# Designing a minibinder against a YopX domain protein

The target was a YopX protein domain-containing protein from Flavobacteriales.

Target sequence: MKNTYKRMPEQIRIDYEDLTETKKVNIYTGGLYMDYKGEPFTGFAVGTDYASGKREVTWEQQYVKGEGIGWSIDYYNNGMIKNESLDIGATNVYFVEYDEEGNSLGDNFFAEDLLEELCEIIGEDPKNAKPLELN

Starting binder sequence: MYKFEYSEEFREYIKKLAREVGSEFSDEDVDRVLDLFERHYPYFNPNLVRGRVPGGVRDALKGNIRLYLASR

Co-folded model of the target and the binder:
């Protein structure tokens, strides 16, 4: 299967199971630091589900220097994007949903005053905080 | 800012995360961790956890569990 990631596709994608959960915690956010091969991870972690005996990508989470910062994507079982968010840990900044045919069901900004700083941290264009055209 | 009641499934997920780090949580422990988590994330969107918990939320919950355990 050819998997074409839509958000920041140039960044490395690593199976979440290959990351190492550290015991370090950000005392300001409560967030865990994640390592890859002994270094704080920067890139996307990819989650899978083995339902029905098939390996399917079901989610992605962006990390910057070990912290969950940036895009978070959830997938339908058919491989279509279900929703996407821009987050700083558990603080949601942007959110968009799609139906199984790829049509946007709507989007919203939360904590919008954080958008430009978040995008600078992850190297994203703030104008990309909008629905993808999936058809 | 309205209070949001978390699902029983989500509360059980927190207990599962606690067991992963070696602790068996009571419902009071879950309440304490959620209080700490919400102080760290005052703009948390609870609709993000009505289904599968995103990795960033999972990591933040697990970190707050460790902070709670270190303090009790």
């Amino acid at each position: 299967m050819k998997n074409t990631y839509k958000r920041m596709p140039e960044q490395i994608r690593i199976d979440y199971e290959d990351l190492t959960e550290t015991k370090k915690v950000n005392i300001y956010t409560g967030g865990l630091y994640m390592d890859y091969k002994g270094e704080p991870f920067t890139g996307f972690a990819v989650g899978t589900d083995y339902a029905s005996g098939k390996r399917e990508v079901t989610w992605e989470q962006q990390y910057v220097k070990g912290e969950g910062i940036g895009w978070s994507i959830d997938y339908y079982n058919n491989g279509m994007i279900k929703n996407e968010s821009l987050d700083i840990g558990a603080t949601n900044v942007y959110f968009v949903e799609y139906d199984e045919e790829g049509n946007s069901l709507g989007d919203n900004f939360f904590a919008e005053d954080l958008l430009e700083e978040l995008c600078e941290i992850i190297g994203e264009d703030p104008k990309n905080a909008k629905p993808l055209e999936l058809n | 800012m309205y209070k949001f009641e978390y699902s029983e499934e989500f509360r059980e997920y927190i207990k599962k995360l606690a067991r992963e780090v070696g602790s068996e949580f009571s419902d009071e422990d879950v309440d304490r961790v959620l209080d700490l988590f919400e102080r760290h994330y005052p703009y948390f969107n609870p609709n993000l956890v009505r289904g599968r918990v995103p990795g960033g939320v999972r990591d933040a919950l697990k970190g707050n569990i460790r902070l709670y355990l270190a303090s009790r």

Every structure here was computed rather than measured, so take each effect on binding as a prediction.

## The binder's loop and third helix

The first variant put isoleucine in place of Val49 and asparagine in place of Pro54 in the binder's loop, and arginine in place of Gly55 in helix 3. The starting design had no reliable placement on the target, so their old contacts were undefined. The predicted effect on binding was strongly favorable. Arg55 lay against the target's Tyr16, Trp59 and Gln61, Asn54 grazed nearby strands, and Ile49 made no lasting contact. A long side chain covering aromatic rings may have helped, though no substitution was isolated. All three were carried forward in the current lead.

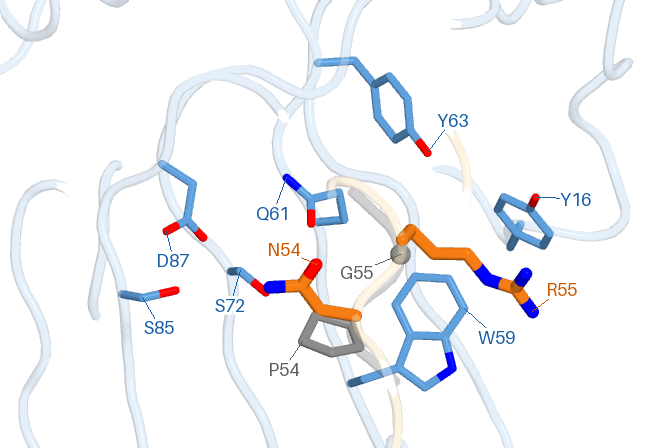
Arginine in place of Gly55 and asparagine in place of Pro54, old side chains gray and new ones orange, with target residues including Tyr16, Trp59 and Ser72 in blue. Dashes in these pictures mark polar contacts in a single prediction; only those that persist from model to model count as bonds in the text.

Next came leucine in place of Arg52, lysine in place of Arg55 and alanine in place of Lys62. Arg55 had covered that aromatic patch, while Arg52 and Lys62 had formed salt bridges with the target's Asp74 and Glu21, respectively. Modelling placed this variant far below the current lead. No dependable complex emerged, plausibly because leucine and alanine cannot pair with acids.

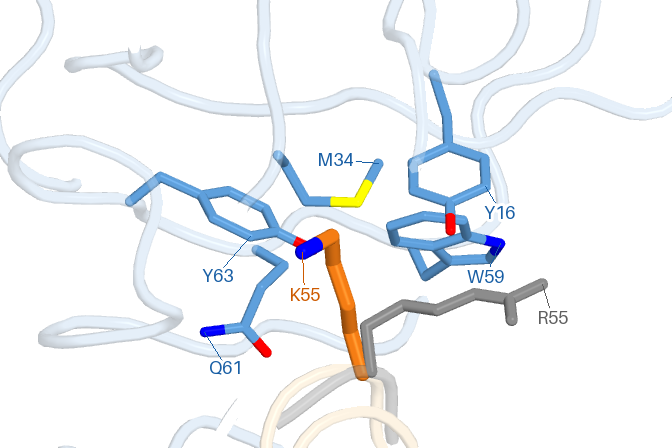
Lysine in place of Arg55, overlaid on the earlier design's pose, near the target's Tyr16, Trp59 and Gln61.

Then we had proline in place of Phe37, a helix 2 residue touching the target's Ala90, with histidine in place of Arg55 at the aromatic patch and glutamate in place of Lys62 by the target's Glu21. Predicted binding afterward was sharply reduced. The binder had no settled position; proline may have disturbed the helix, and glutamate may have repelled Glu21.

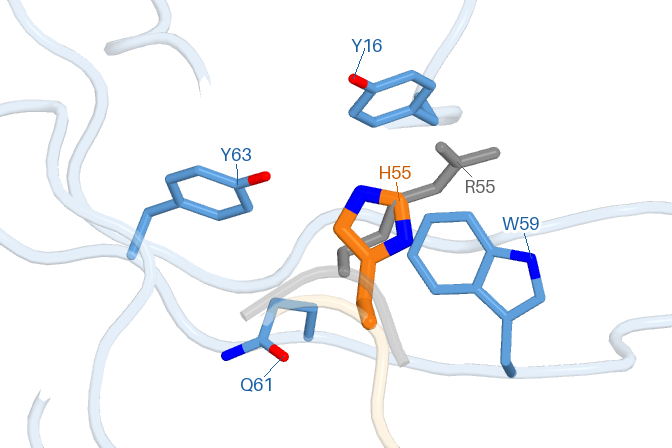
Histidine in place of Arg55, with the target's Tyr16, Trp59, Gln61 and Tyr63.

In helix 3, methionine went in place of Ala60, which had skimmed the target's Gly30, Gly31 and Ala90, and alanine in place of Leu67, which had rested on its Val25. The computed effect on binding was strongly unfavorable. The docking became uncertain, perhaps because methionine crowded a tight space while alanine gave up hydrophobic contact.

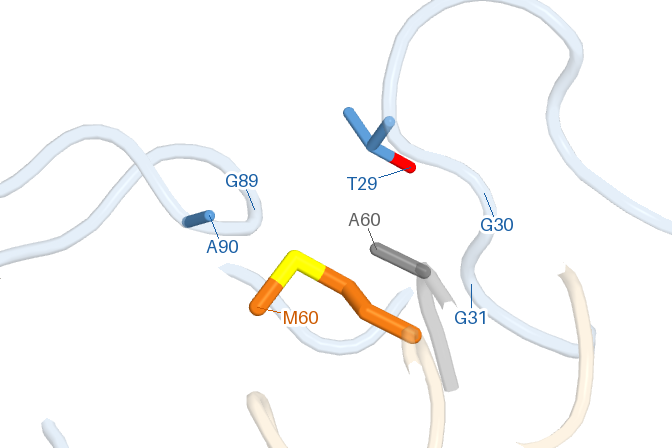
Methionine in place of Ala60, near the target's Gly30, Gly31 and Ala90.

## Along the target's loops

Now consider arginine in place of Tyr43, a binder loop residue with no regular partner, and tyrosine in place of Arg66, which had lain against the target's Lys23 and Val25. The calculation put this pair above the current lead. Arg43 met the target's Thr91 and Ala111 and formed a salt bridge with its Asp113, while Tyr66 kept the old contacts and added the target's Leu32. The binder's Arg52 also left Trp59 and gained hydrogen bonds to the target's Ser72 and Asn83. Charge pairing and broader packing could each have contributed, and both substitutions were kept.

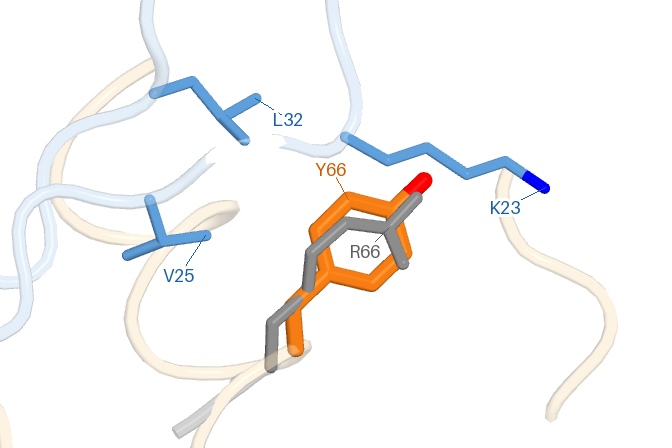
Tyrosine in place of Arg66, with the target's Lys23, Val25 and Leu32.

Phenylalanine in place of Tyr41 came with tyrosine in place of Arg58. Tyr41, in the loop, had hydrogen-bonded to the backbone of the target's Thr29; Arg58, in helix 3, had hydrogen-bonded to the target's Tyr16 and paired with its Glu21. Modelled binding was reduced. Phe41 kept its packing but, lacking a hydroxyl, lost the bond, and Tyr58 only brushed the old partners. Either polar loss could explain the decline.

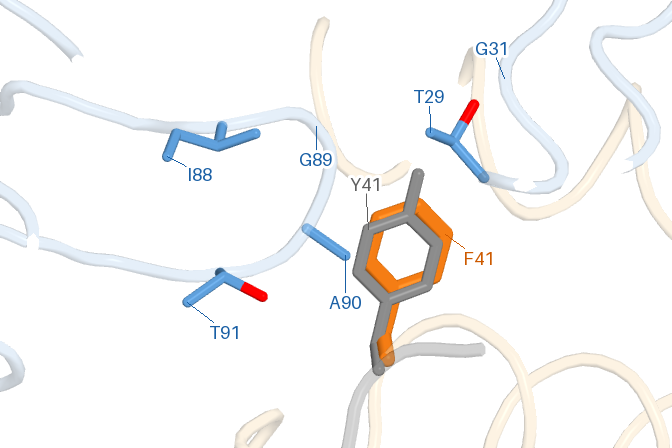
Phenylalanine in place of Tyr41, near the target's Thr29, Gly89 and Ala90.

Another variant had tyrosine in place of Phe44, a loop residue touching the target's Ala90, and glutamine in place of Arg58, the partner of its Tyr16 and Glu21. The prediction was strongly unfavorable for binding. Tyr44 still touched Ala90, but Gln58 held nothing consistently, and the binder's Arg50 lost a salt bridge to the target's Glu97. The shorter, neutral side chain at 58 seemed the likelier cause.

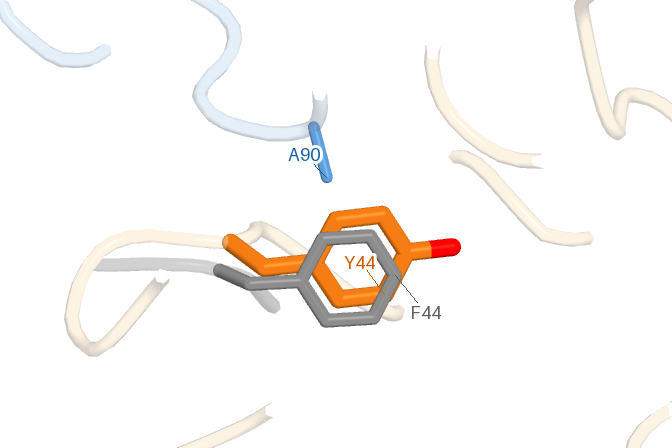
Tyrosine in place of Phe44, with the target's Ala90.

## Across the target's strands

What about lysine in place of Asn54 and proline in place of Arg55? Asn54 by now hydrogen-bonded to the target's Ser72 and Asp87, and Arg55 still covered the aromatic patch. Modelling placed the pair about level with the current lead, which stayed unchanged. Lys54 bonded to the target's Ser72 and Asn83 and paired with its Asp74, while Pro55 kept the target's Trp59 and Gln61 but not Tyr16. The binder's Arg52 lost its bonds to Ser72 and Asn83, so gains and losses may have cancelled.

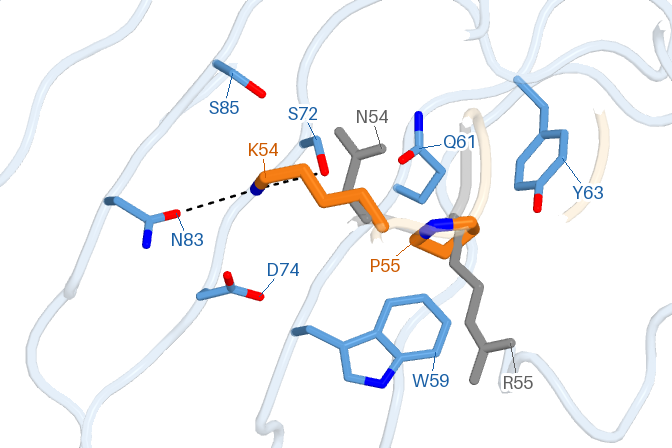
Lysine in place of Asn54 and proline in place of Arg55, near the target's Trp59, Ser72, Asp74 and Asn83.

Tyrosine then went in place of both Arg52 and Asn54, which had bonded to the target's polar strand surface around Asp74 and Asp87, and lysine in place of Arg58, partner of its Tyr16 and Glu21. Expected binding fell steeply. Neither tyrosine found a stable contact, and Lys58 hardly reached Tyr16. Bulky neutral rings probably suited this acidic surface poorly, though Lys58 may have shared the blame.

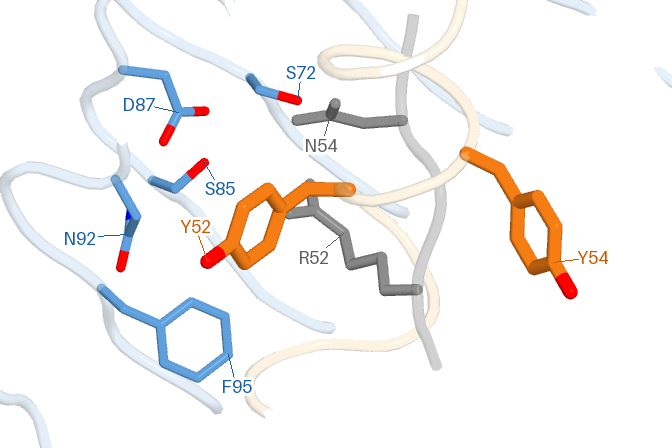
Tyrosine in place of Arg52 and Asn54, with the old binder overlaid on the new pose, near the target's Ser72, Ser85 and Asp87.

Elsewhere in the binder's loop, aspartate went in place of Asn45, which had no persistent contact, and serine in place of Leu48, which had leaned on the target's Phe110. The computed effect on binding was favorable. Neither new residue held on to the target; the binder's Arg43 gained packing against the target's Leu114, while Arg52 shed some contacts. The contacts did not clearly explain the gain. Both substitutions joined the current lead.

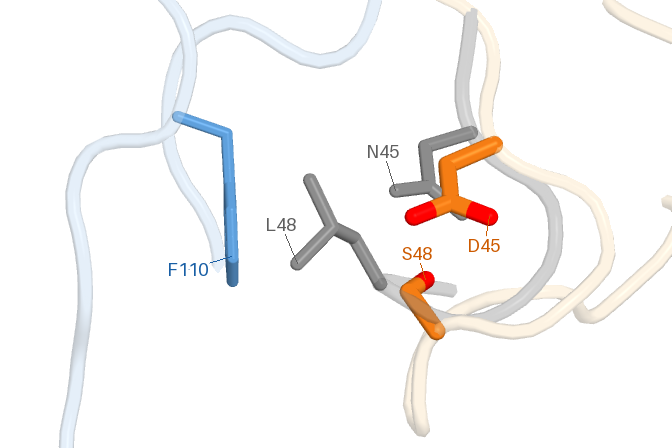
Serine in place of Leu48 and aspartate in place of Asn45, with the target's Phe110.

Next were asparagine in place of His40 and histidine in place of both Asn54 and Gly56. On the target, His40 had touched Thr29 and Gly30, Asn54 had bonded to Ser72 and Asp87, and Gly56's backbone to Gln61. The calculation ranked this variant far below the current lead. His56 made new bonds, including to the target's Asp87, but Asn40 lost Gly30, His54 made only glancing contact, and the binder's Arg55 left Tyr16. Added contacts apparently could not make up for those disrupted.

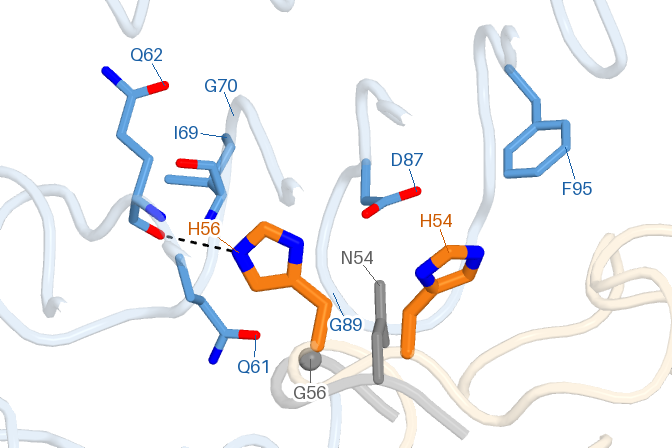
Histidine in place of Gly56 and Asn54, near the target's Gln61, Ile69 and Asp87.

## The hydrophobic patches

We then had leucine in place of Arg43, which had paired with the target's Asp113; tryptophan in place of Phe44, on its Ala90; and proline in place of Gly63, which had skimmed its Val25, Gly30 and Leu32. Predicted binding was greatly reduced. No trustworthy arrangement remained, and the lost charge, the larger ring or a proline within helix 3 could each have been responsible.

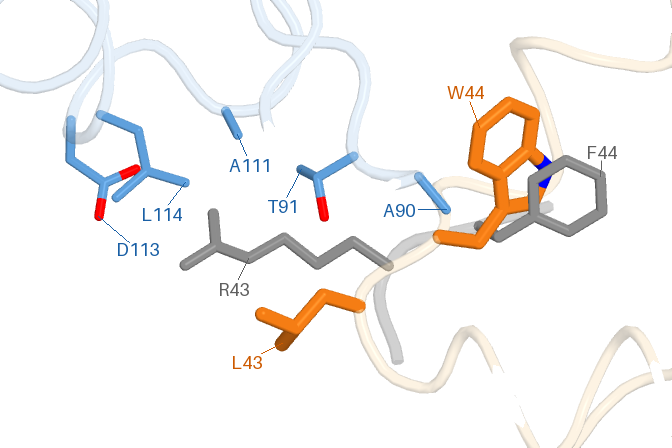
Leucine in place of Arg43 and tryptophan in place of Phe44, near the target's Ala90, Thr91 and Asp113.

Tyrosine in place of Arg50 came with glycine in place of Tyr66. Arg50 had lain across the target's Phe95 and Phe110, and Tyr66 across its Lys23, Val25 and Leu32. The modelled effect on binding was strongly unfavorable. Tyr50 kept the phenylalanine contacts, whereas Gly66 lost its hold. That pointed toward glycine, which offers no side chain and tends to loosen helices.

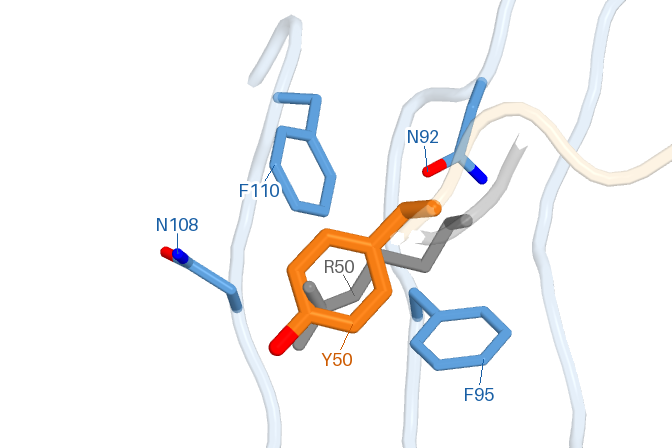
Tyrosine in place of Arg50, near the target's Phe95 and Phe110.

## Around the target's Asp74 and Glu21

Another variant put glutamine in place of Arg52, serine in place of Asn54 and phenylalanine in place of Leu67. On the target, Arg52 had engaged Asp74, Asn83 and Ser85, Asn54 had bonded to Ser72 and Asp87, and Leu67 had touched Val25. Modelling put it far beneath the current lead. Phe67 still met Val25, but Gln52 merely grazed Asp74 and Ser54 had no steady partner. Polarity alone seemed insufficient without reach or charge.

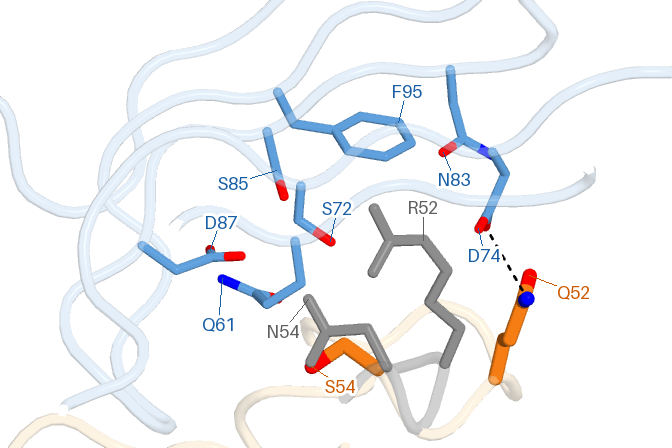
Glutamine in place of Arg52 and serine in place of Asn54, near the target's Ser72, Asp74 and Asp87.

Now take glutamate in place of Arg52, the partner of the target's Asp74, with lysine in place of Arg55 on the aromatic patch. Computed binding dropped sharply. Lys55 preserved the packing, but Glu52 disengaged, and the binder's Asn54 lost its bond to the target's Ser72. Repulsion between Glu52 and Asp74 was the likely reason.

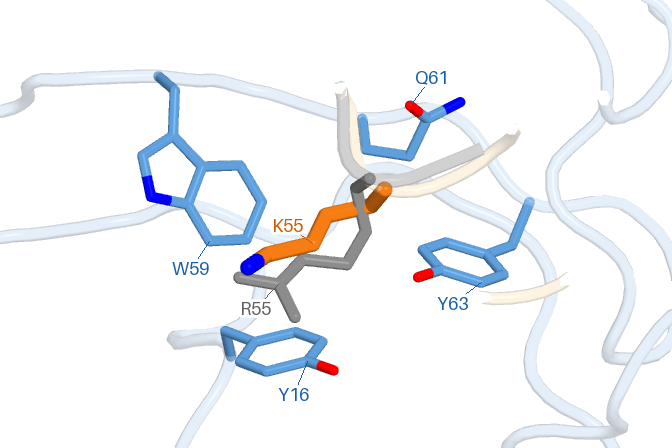
Lysine in place of Arg55, with the target's Tyr16, Trp59, Gln61 and Tyr63.

Helix 3 then received isoleucine in place of Arg55 at the aromatic patch, lysine in place of Arg58 at the target's Tyr16 and Glu21, and proline in place of Asn64, which had brushed its Gly30. The expected effect on binding was strongly unfavorable. The binder could not be placed reliably. Proline may have broken the helix, although the other substitutions could also have mattered.

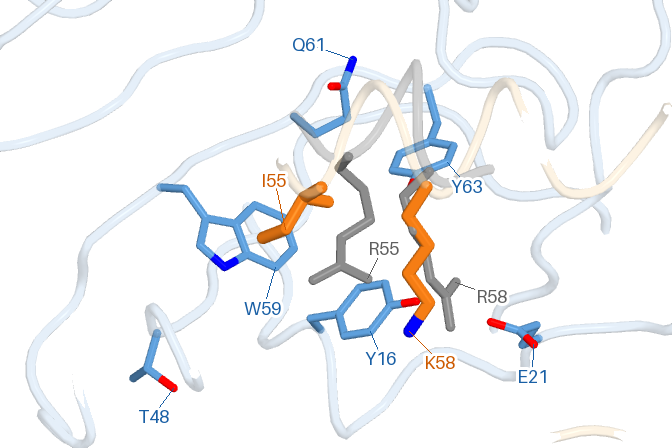
Isoleucine in place of Arg55 and lysine in place of Arg58, overlaid on the earlier design's pose, near the target's Tyr16, Glu21 and Trp59.

Tryptophan in place of Tyr41, which had bonded to the target's Thr29 backbone, came with lysine in place of Arg58, partner of its Tyr16 and Glu21. The prediction placed this pair below the current lead. Trp41 kept the bond and added packing against the target's Ile88, but Lys58 scarcely reached either partner, and the binder's Arg55 slipped off Tyr16. Position 58 probably needed arginine's length and hydrogen-bonding geometry as well as its charge.

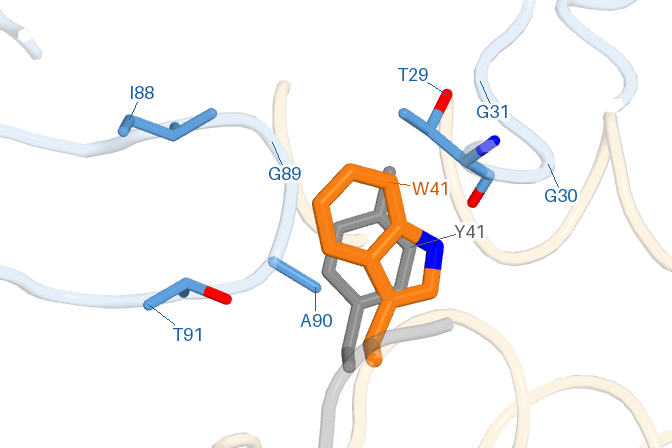
Tryptophan in place of Tyr41, near the target's Thr29, Ile88, Gly89 and Ala90.

## The whole interface

The best design, predicted to bind far better than the start, carried Arg43, Asp45, Ser48, Ile49, Asn54, Arg55 and Tyr66.

Final binder sequence: MYKFEYSEEFREYIKKLAREVGSEFSDEDVDRVLDLFERHYPRFDPNSIRGRVNRGVRDALKGNIYLYLASR

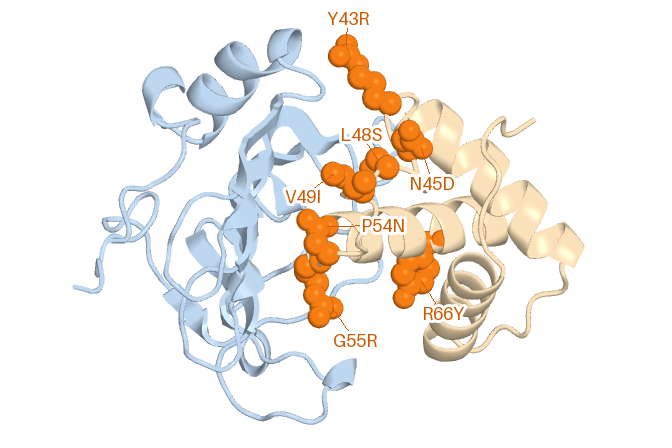
The final complex, target pale blue and binder pale orange, with side chains that differ from the start as orange spheres.

So what did this target want? The predictions favored long, positive side chains facing its acids: binder Arg52 at Asp74, Arg58 and Lys62 at Glu21, and Arg43 at Asp113. They favored a hydrogen-bonding group at binder position 54 that reached the target's Ser72, and packing from position 55 against its Trp59 and Gln61. Asparagine with arginine served there, and lysine with proline did about as well. Along the target's loops, they favored aromatic binder residues: Phe37 and Phe44 on Ala90, Tyr41 donating a hydrogen bond to the Thr29 backbone, and Tyr66 over Val25 and Leu32.

The predictions disfavored variants that neutralized or reversed those charges, replaced the binder's Arg58 even with lysine, stripped the side chain from 66, enlarged Gly56 or Ala60, or put proline at 37, 63 or 64. Because substitutions always came in groups, each of these preferences remained an inference.